Tuning a minibinder against a PIN family toxin

How does a small helical protein grip a surface where acidic side chains lie beside aromatic and oily ones? Covering a carboxylate costs it its water, while a nonpolar patch calls for a close fit in shape. That is the problem posed by our target, a putative PIN family toxin component of a toxin-antitoxin system from Eubacteriales. All structures and effects on binding described here come from computation, not laboratory measurement.

Target sequence: MSKIKVVADTNIFINSWFSSNHFYCDAVIDLIDNKKIELVFSQDTIGELFYVVKNFVYHAFNDKQIQFEYMHMLSEIFFESSSVNTSKTECPKIKDSSDEMFLKTAIESNADYIVSDDKESGMHIVKLDSIKIVNSKQFVSMYERLCV

Starting 83-residue minibinder: MSLAELIATLSKPARRLARRLLLRLRRAVENSPEYRENKEEYSRETAEIFMKAAGIPLSEEEREQIVRDIYEGKGELEPVRRR

Predicted complex (target, then binder):
Amino acid sequence: MSKIKVVADTNIFINSWFSSNHFYCDAVIDLIDNKKIELVFSQDTIGELFYVVKNFVYHAFNDKQIQFEYMHMLSEIFFESSSVNTSKTECPKIKDSSDEMFLKTAIESNADYIVSDDKESGMHIVKLDSIKIVNSKQFVSMYERLCV
Amino acid sequence: MSLAELIATLSKPARRLARRLLLRLRRAVENSPEYRENKEEYSRETAEIFMKAAGIPLSEEEREQIVRDIYEGKGELEPVRRR
């Protein structure tokens, strides 16, 4: 059976890696780490993730080797993931246009889900035919039903 | 000091890195004869990263316990559905 194909909002990673009390983001990341889902990036979504993670890592650690290990971990996740080029992909307009890259990535890759906890971007009201836009709790609950 | 106790001293970001490094080592050993043959050396390398991330002084005996725990595949990886 093919893996569930997922586009994850940048904040799923940031909340799990750098912030307390994000149980469901942690669960999504655990699925990624254990290769239970197929993660997809585009040039824009991986670029944002590298930029944001670098800033958090610089603040979290003084040690250059630990900073390197963190960025290497992100590179490994990207290498293990699928990627698509969205330079010509169109999507519905949303309130926060900087989040349109997640819609484009999901459209171009025919992803099953977009996972985002950001209720204010406008993504959660968009209707895409076969692509479900869910928060992390909804995703984990749905995954448990499908794969248990 | 056990590996689990050392990991408990880490900040959340450091714990996430630690879990990923343990997973990397496990997969490398499963998939590579070179890693299997040199497992102690790679376990020791991994332990050095953990001790550096923790920033606490450990005796040689405590260091060796951490290396043994990593070598034996210890290190709690919680299921995706629990805390």

The binder's second helix lies across the site, helped by its third helix and its tail. Swaps always refer to binder residues, and each variant is made from the running best, initially the starting design.

True or false: the P13Y+R27W+R83K variant is predicted to bind less tightly than the running best.

Prediction: True, far less tightly, with no reliable placement on the target. In the second helix, Pro13 normally nestles against target Phe18, Phe61 and Tyr70, and Arg27 hydrogen bonds to the backbone of target Asp33. Large rings may fit neither spot. The tail's Arg83 has no steady contact to lose.

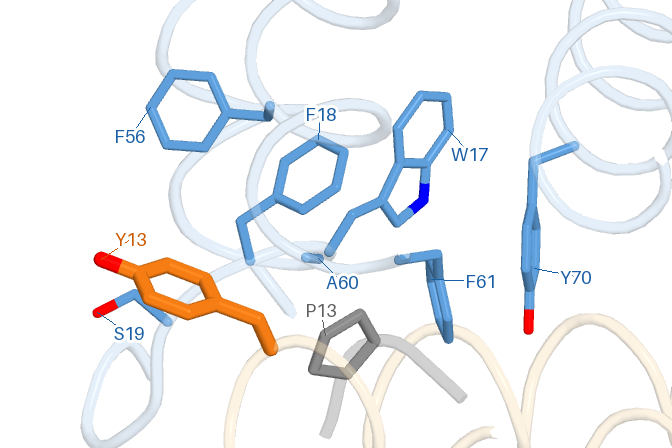
P13Y near target Phe18, Phe61 and Tyr70, with the old side chain gray, the new one orange and target residues blue. Dashes in these pictures mark polar contacts in a single prediction; some don't hold up in repeat predictions, and the text doesn't count them.

Classify the computed effect of R24M+A53N+R82E on affinity: enhancing, neutral, or detrimental?

Prediction: Strongly detrimental, and the binder's position becomes uncertain. Methionine cannot reproduce the salt bridges from second-helix Arg24 to target Glu69 and Glu76. Binder Ala53 and Arg82 only graze the target, but their swaps may share the blame.

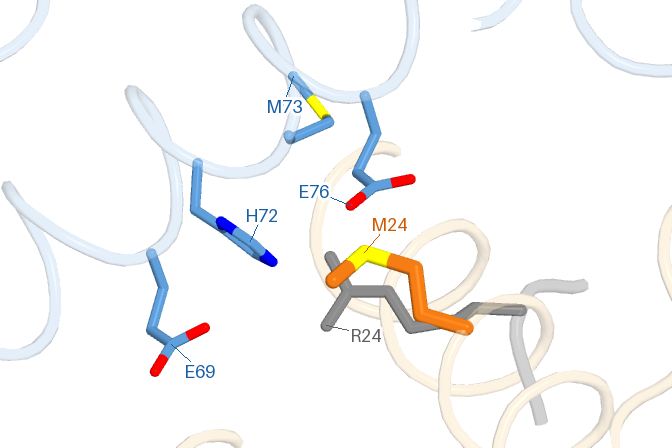
R24M beside target Glu69, His72 and Glu76.

Is the L17F+R24M+R83E variant expected to bind less well than the running best?

Prediction: Yes, much less well. Leu17, on the second helix, rests against target Glu69, Tyr70 and Met73, whereas phenylalanine meets target Trp17, Phe18 and Met73. The binder shifts: its Met24 lands by target Tyr58 and Tyr70, and its Lys12 loses its hydrogen bonds and salt bridge. Added bulk and lost positive charge may together dislodge the helix.

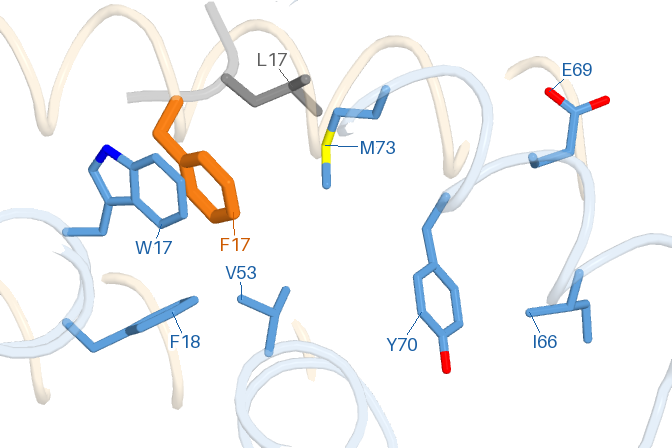
L17F among target Trp17, Phe18, Tyr70 and Met73.

Would you rate L23E+I49V+K52Q as positive, negative, or null for modelled affinity?

Prediction: Very negative, most likely, as no convincing complex emerges. Binder Leu23 lies against target Asp33, which could repel a glutamate. In the third helix, the other swaps alter residues that touch target Asp63, Gln65, Ile66 and Glu69, removing a positive charge near acids.

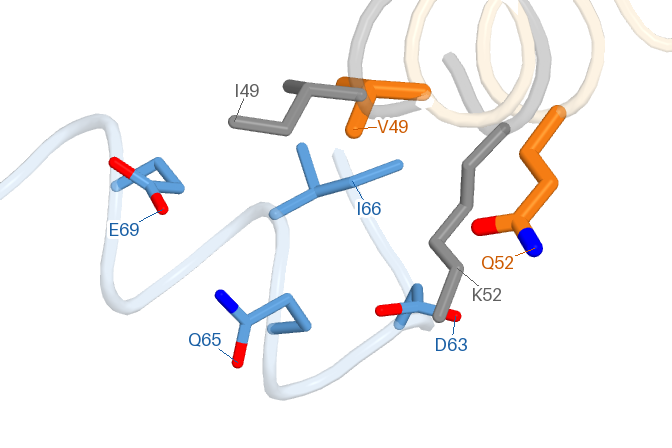
K52Q and I49V facing target Asp63, Gln65, Ile66 and Glu69.

True or false: with R16N+R20E+E78Y, predicted binding falls short of the running best.

Prediction: True, by a wide margin, with no dependable binding mode. Binder Arg16 normally pairs with target Asp26, Asp30 and Asp33, and binder Arg20 with target Asp33, Glu76 and Glu80. Neutralizing one charge and reversing the other probably spoils this match. The tail's Glu78 only brushes the target.

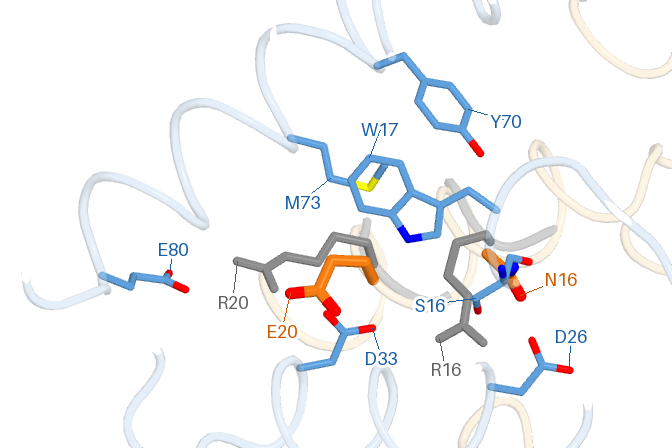
R20E and R16N, overlaid on the earlier design's pose, near target Asp26, Asp33 and Glu80.

True or false: the A14S+P33E+T46V variant is modelled to bind less tightly than the running best.

Prediction: True, far less tightly. Binder Ala14 sits against target Phe61, but the more polar serine hardly touches it, and neighboring Pro13 loses its packing with target Tyr70. These small changes do not fully explain the drop. The third-helix swaps make no steady target contact, though they might affect the fold.

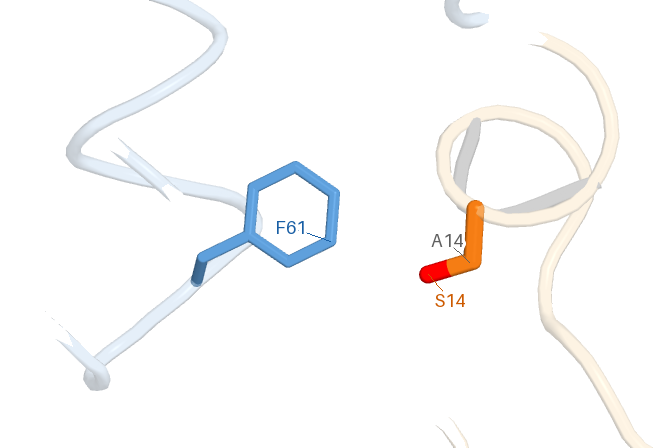
A14S next to target Phe61.

Is the expected effect of R27Q+K52Q+D69E on affinity enhancing, neutral, or detrimental?

Prediction: Severely detrimental, leaving no trustworthy arrangement to inspect. Binder Arg27 and Lys52 normally hydrogen bond to target Asp33 and Gln65, respectively. Glutamine can also donate hydrogen bonds, so lost charge or reach may be the trouble. Binder Asp69, in the fourth helix, has no steady partner on the target.

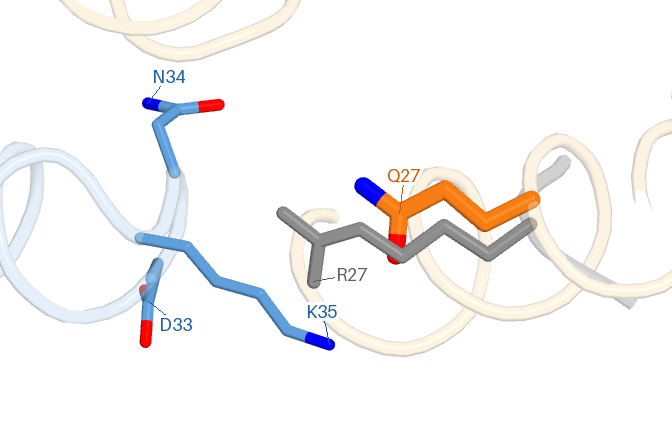
R27Q, superimposed on the earlier design's pose, by target Asp33, Asn34 and Lys35.

Is the Y35D+K52R+V80W variant predicted to bind less well than the running best?

Prediction: No, it binds better. In the third helix, Arg52 trades lysine's hydrogen bond to target Gln65 for a salt bridge to target Asp63, and Ala53 settles against target Ile66. The tail's Trp80 touches target Asp30, while binder position 35 stays out of contact. The new ion pair may help, although binder Arg24 loses its own with target Glu69. No swap is isolated, and all three carry forward as the running best.

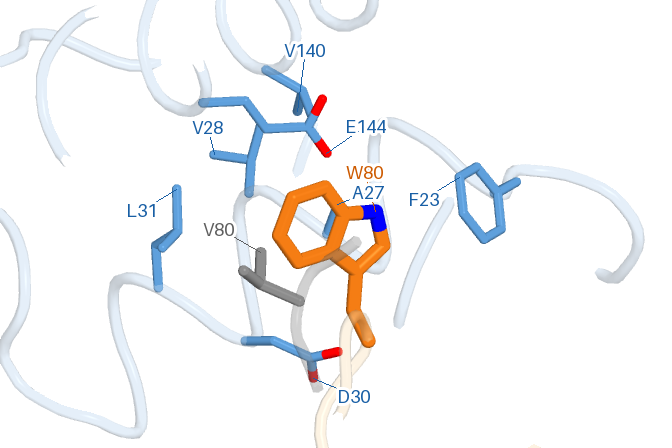
V80W near target Ala27, Asp30, Leu31 and Val140.

How would you rate L6A+A14L+W80V for computed affinity: positive, negative, or null?

Prediction: Most likely strongly negative. The contacts explain little: binder Leu14 still meets target Phe61, binder Val80 still meets target Asp30, and binder Arg24 regains its bridge to target Glu69. Losing tryptophan's broad surface may matter, as may shrinking Leu6 in the binder's first helix.

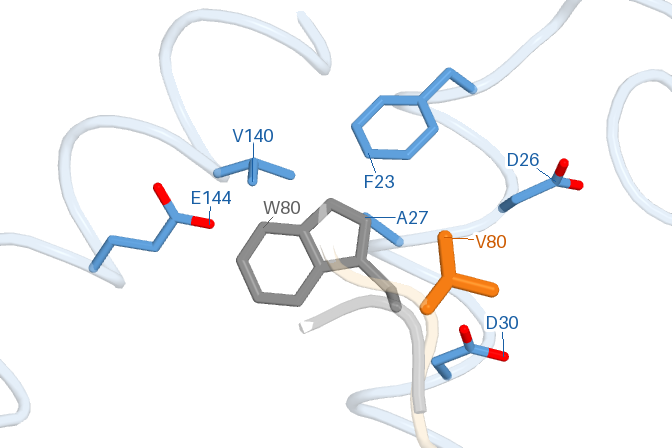
W80V beside target Ala27, Asp30 and Val140.

True or false: with K12V+L17F+R27Y, the binder is no longer expected to bind as well as the running best.

Prediction: True, it binds much less well. Valine gives up binder Lys12's salt bridge to target Asp26 and its hydrogen bonds to the backbone of target Ser16 and Ser19. Binder Phe17 keeps leucine's partners, but binder Tyr27 drops the hydrogen bond to target Asp33, and binder Pro13 leaves target Tyr70. New contacts elsewhere apparently cannot compensate.

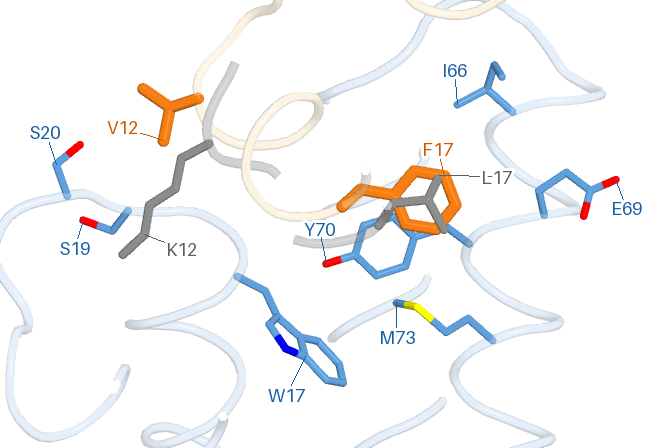
K12V and L17F with target Ser19, Glu69, Tyr70 and Met73.

True or false: the S11D+L17A+R20E variant is computed to bind less tightly than the running best.

Prediction: True, far less tightly, without a well-defined docking position. Alanine offers little of binder Leu17's nonpolar surface, and glutamate at binder position 20 would face the acids that arginine pairs with. S11D adds further negative charge in a loop that skims target Phe61.

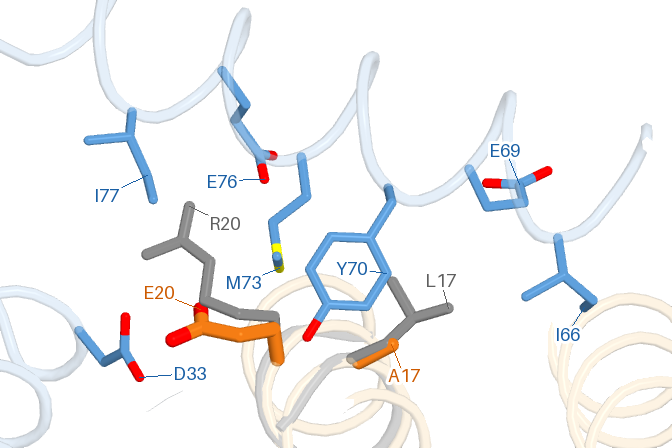
R20E and L17A, placed on the earlier design's pose, near target Asp33, Tyr70, Met73 and Glu76.

Classify R19N+R24N+W80L by its modelled effect on affinity: enhancing, neutral, or detrimental?

Prediction: Detrimental. On the second helix, Asn19 loses arginine's salt bridge to target Asp30, and Asn24 holds target Glu76 by a hydrogen bond instead of an ion pair. The tail's Leu80 lacks tryptophan's contact with target Asp30. Any of these losses could contribute.

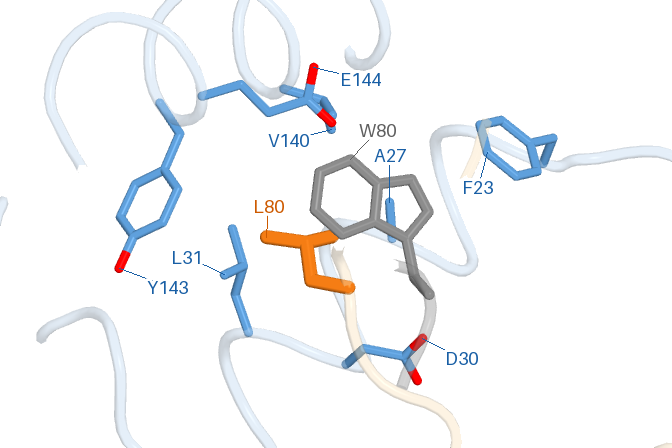
W80L near target Ala27, Asp30, Leu31 and Tyr143.

Is the A14M+R24G+R81Y variant expected to bind less well than the running best?

Prediction: No, it binds better. Where the tail's Arg81 only grazes the target, Tyr81 lies against target Leu31, Asn34 and Lys36, and binder Trp80 gains a hydrogen bond to the backbone of target Ala27. Binder Met14 keeps the contact with target Phe61. Gly24 abandons the binder's links to target His72 and Glu76 at that position, so they are dispensable here, perhaps outweighed by a better seated tail. All three swaps enter the running best.

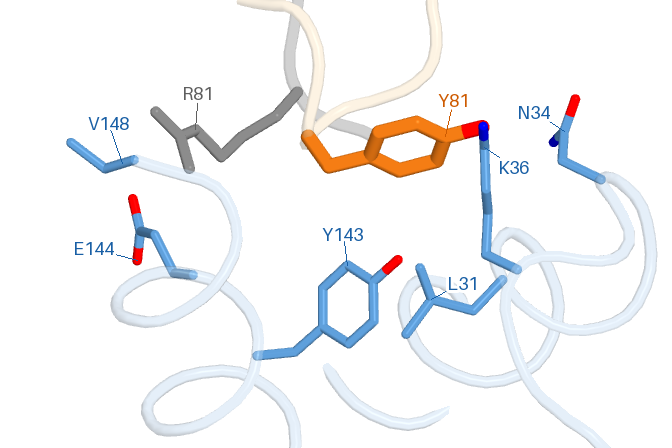
R81Y beside target Leu31, Asn34 and Lys36.

Is P13L+M14I+R16H positive, negative, or null for predicted affinity?

Prediction: Sharply negative, most likely, with no credible placement. Histidine is shorter than arginine and mostly uncharged, so it probably cannot serve the target aspartates around binder position 16. Replacing binder Pro13 and Met14 may also disturb the fit against target Phe61.

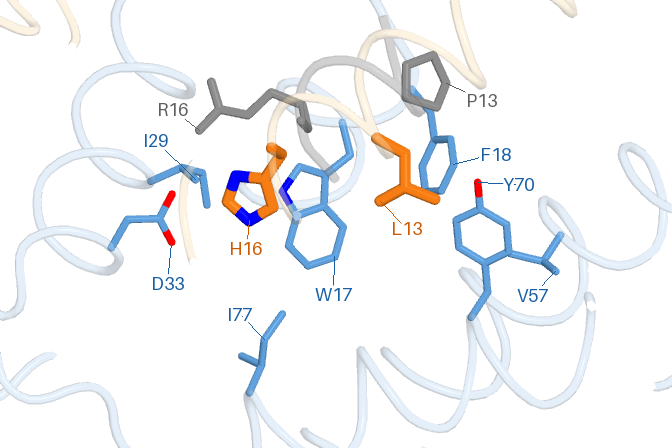
R16H and P13L among target Trp17, Phe18, Asp33 and Tyr70.

True or false: with R16Y+D35Y+A53F, computed binding no longer matches up to the running best.

Prediction: True, it binds less well. Binder Tyr16 still lies against target Trp17 and Ile29 and hydrogen bonds to target Asp33, but arginine's salt bridges vanish. Binder Phe53 retains contact with target Ile66, and binder Tyr35 makes no steady contact. Lost charge is a plausible cause, perhaps softened by the retained packing.

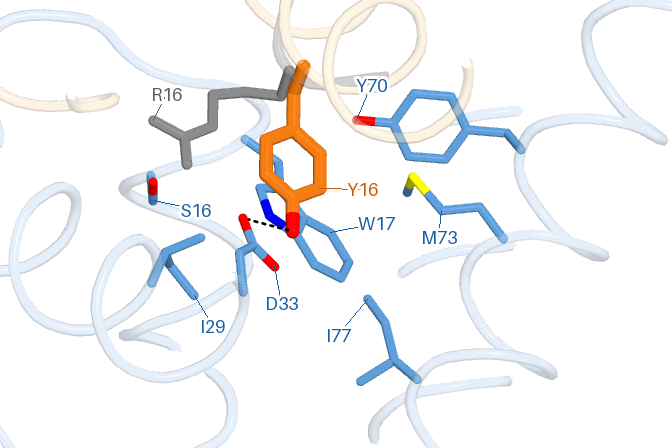
R16Y with target Trp17, Ile29, Asp33 and Met73.

True or false: the R16E+R27Y+W80F variant is predicted to bind less tightly than the running best.

Prediction: True, far less tightly, and its position is unresolved. Binder Glu16 would put an acid among the target's aspartates. Phenylalanine lacks the ring NH with which binder Trp80 can donate a hydrogen bond, and R27Y puts the link to target Asp33 at risk.

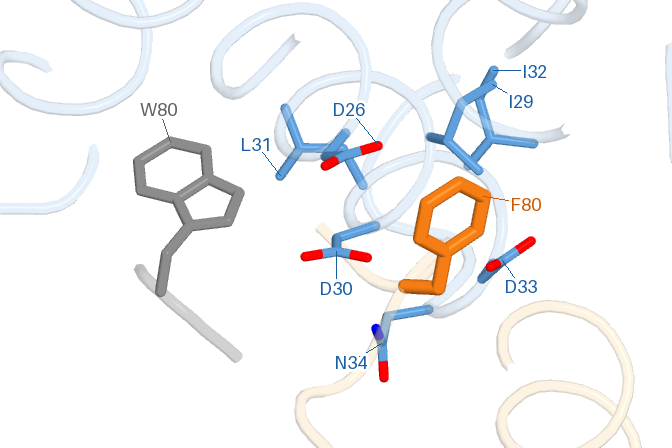
W80F, mapped onto the earlier design's pose, near target Asp30, Leu31 and Asn34.

The overall best carries A14M+R24G+Y35D+K52R+V80W+R81Y. It is predicted to bind far better than the starting design, with a confidently modelled interface.

Final sequence: MSLAELIATLSKPMRRLARRLLLGLRRAVENSPEDRENKEEYSRETAEIFMRAAGIPLSEEEREQIVRDIYEGKGELEPWYRR

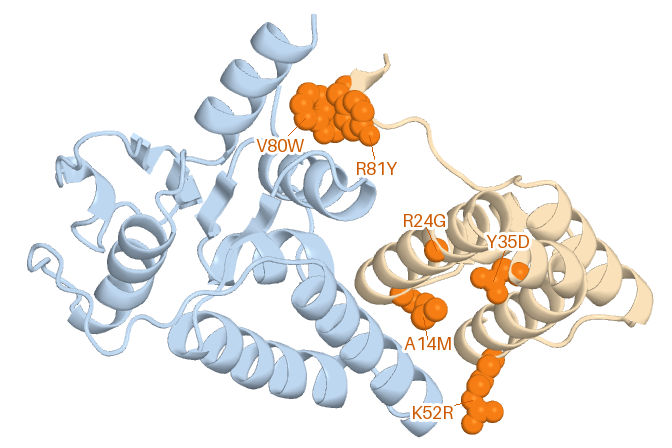
The final complex, with the target pale blue, the binder pale orange and side chains that differ from the start as orange spheres.

What does this target want? Because swaps come in groups, the lessons for single positions are inferences. The predictions favor a binder helix with long, positive side chains, Lys12, Arg16, Arg19 and Arg20, facing target Asp26, Asp30, Asp33, Glu76 and Glu80, with binder Arg27 reaching the target backbone. Between these they favor fitted nonpolar residues, binder Pro13, Met14 and Leu17, against target Phe18, Phe61, Tyr70 and Met73.

At the edges, the predictions favor binder Arg52 beside target Asp63 and an aromatic tail, Trp80 and Tyr81, around target Leu31, with the tryptophan also reaching target Val140 and Tyr143. Binder position 24 can do without arginine in this setting. They disfavor acids at binder positions 16, 20 and 23, neutral replacements for the central positive residues, bulkier side chains at 13, a larger or much smaller one at 17, and giving up the tryptophan at 80.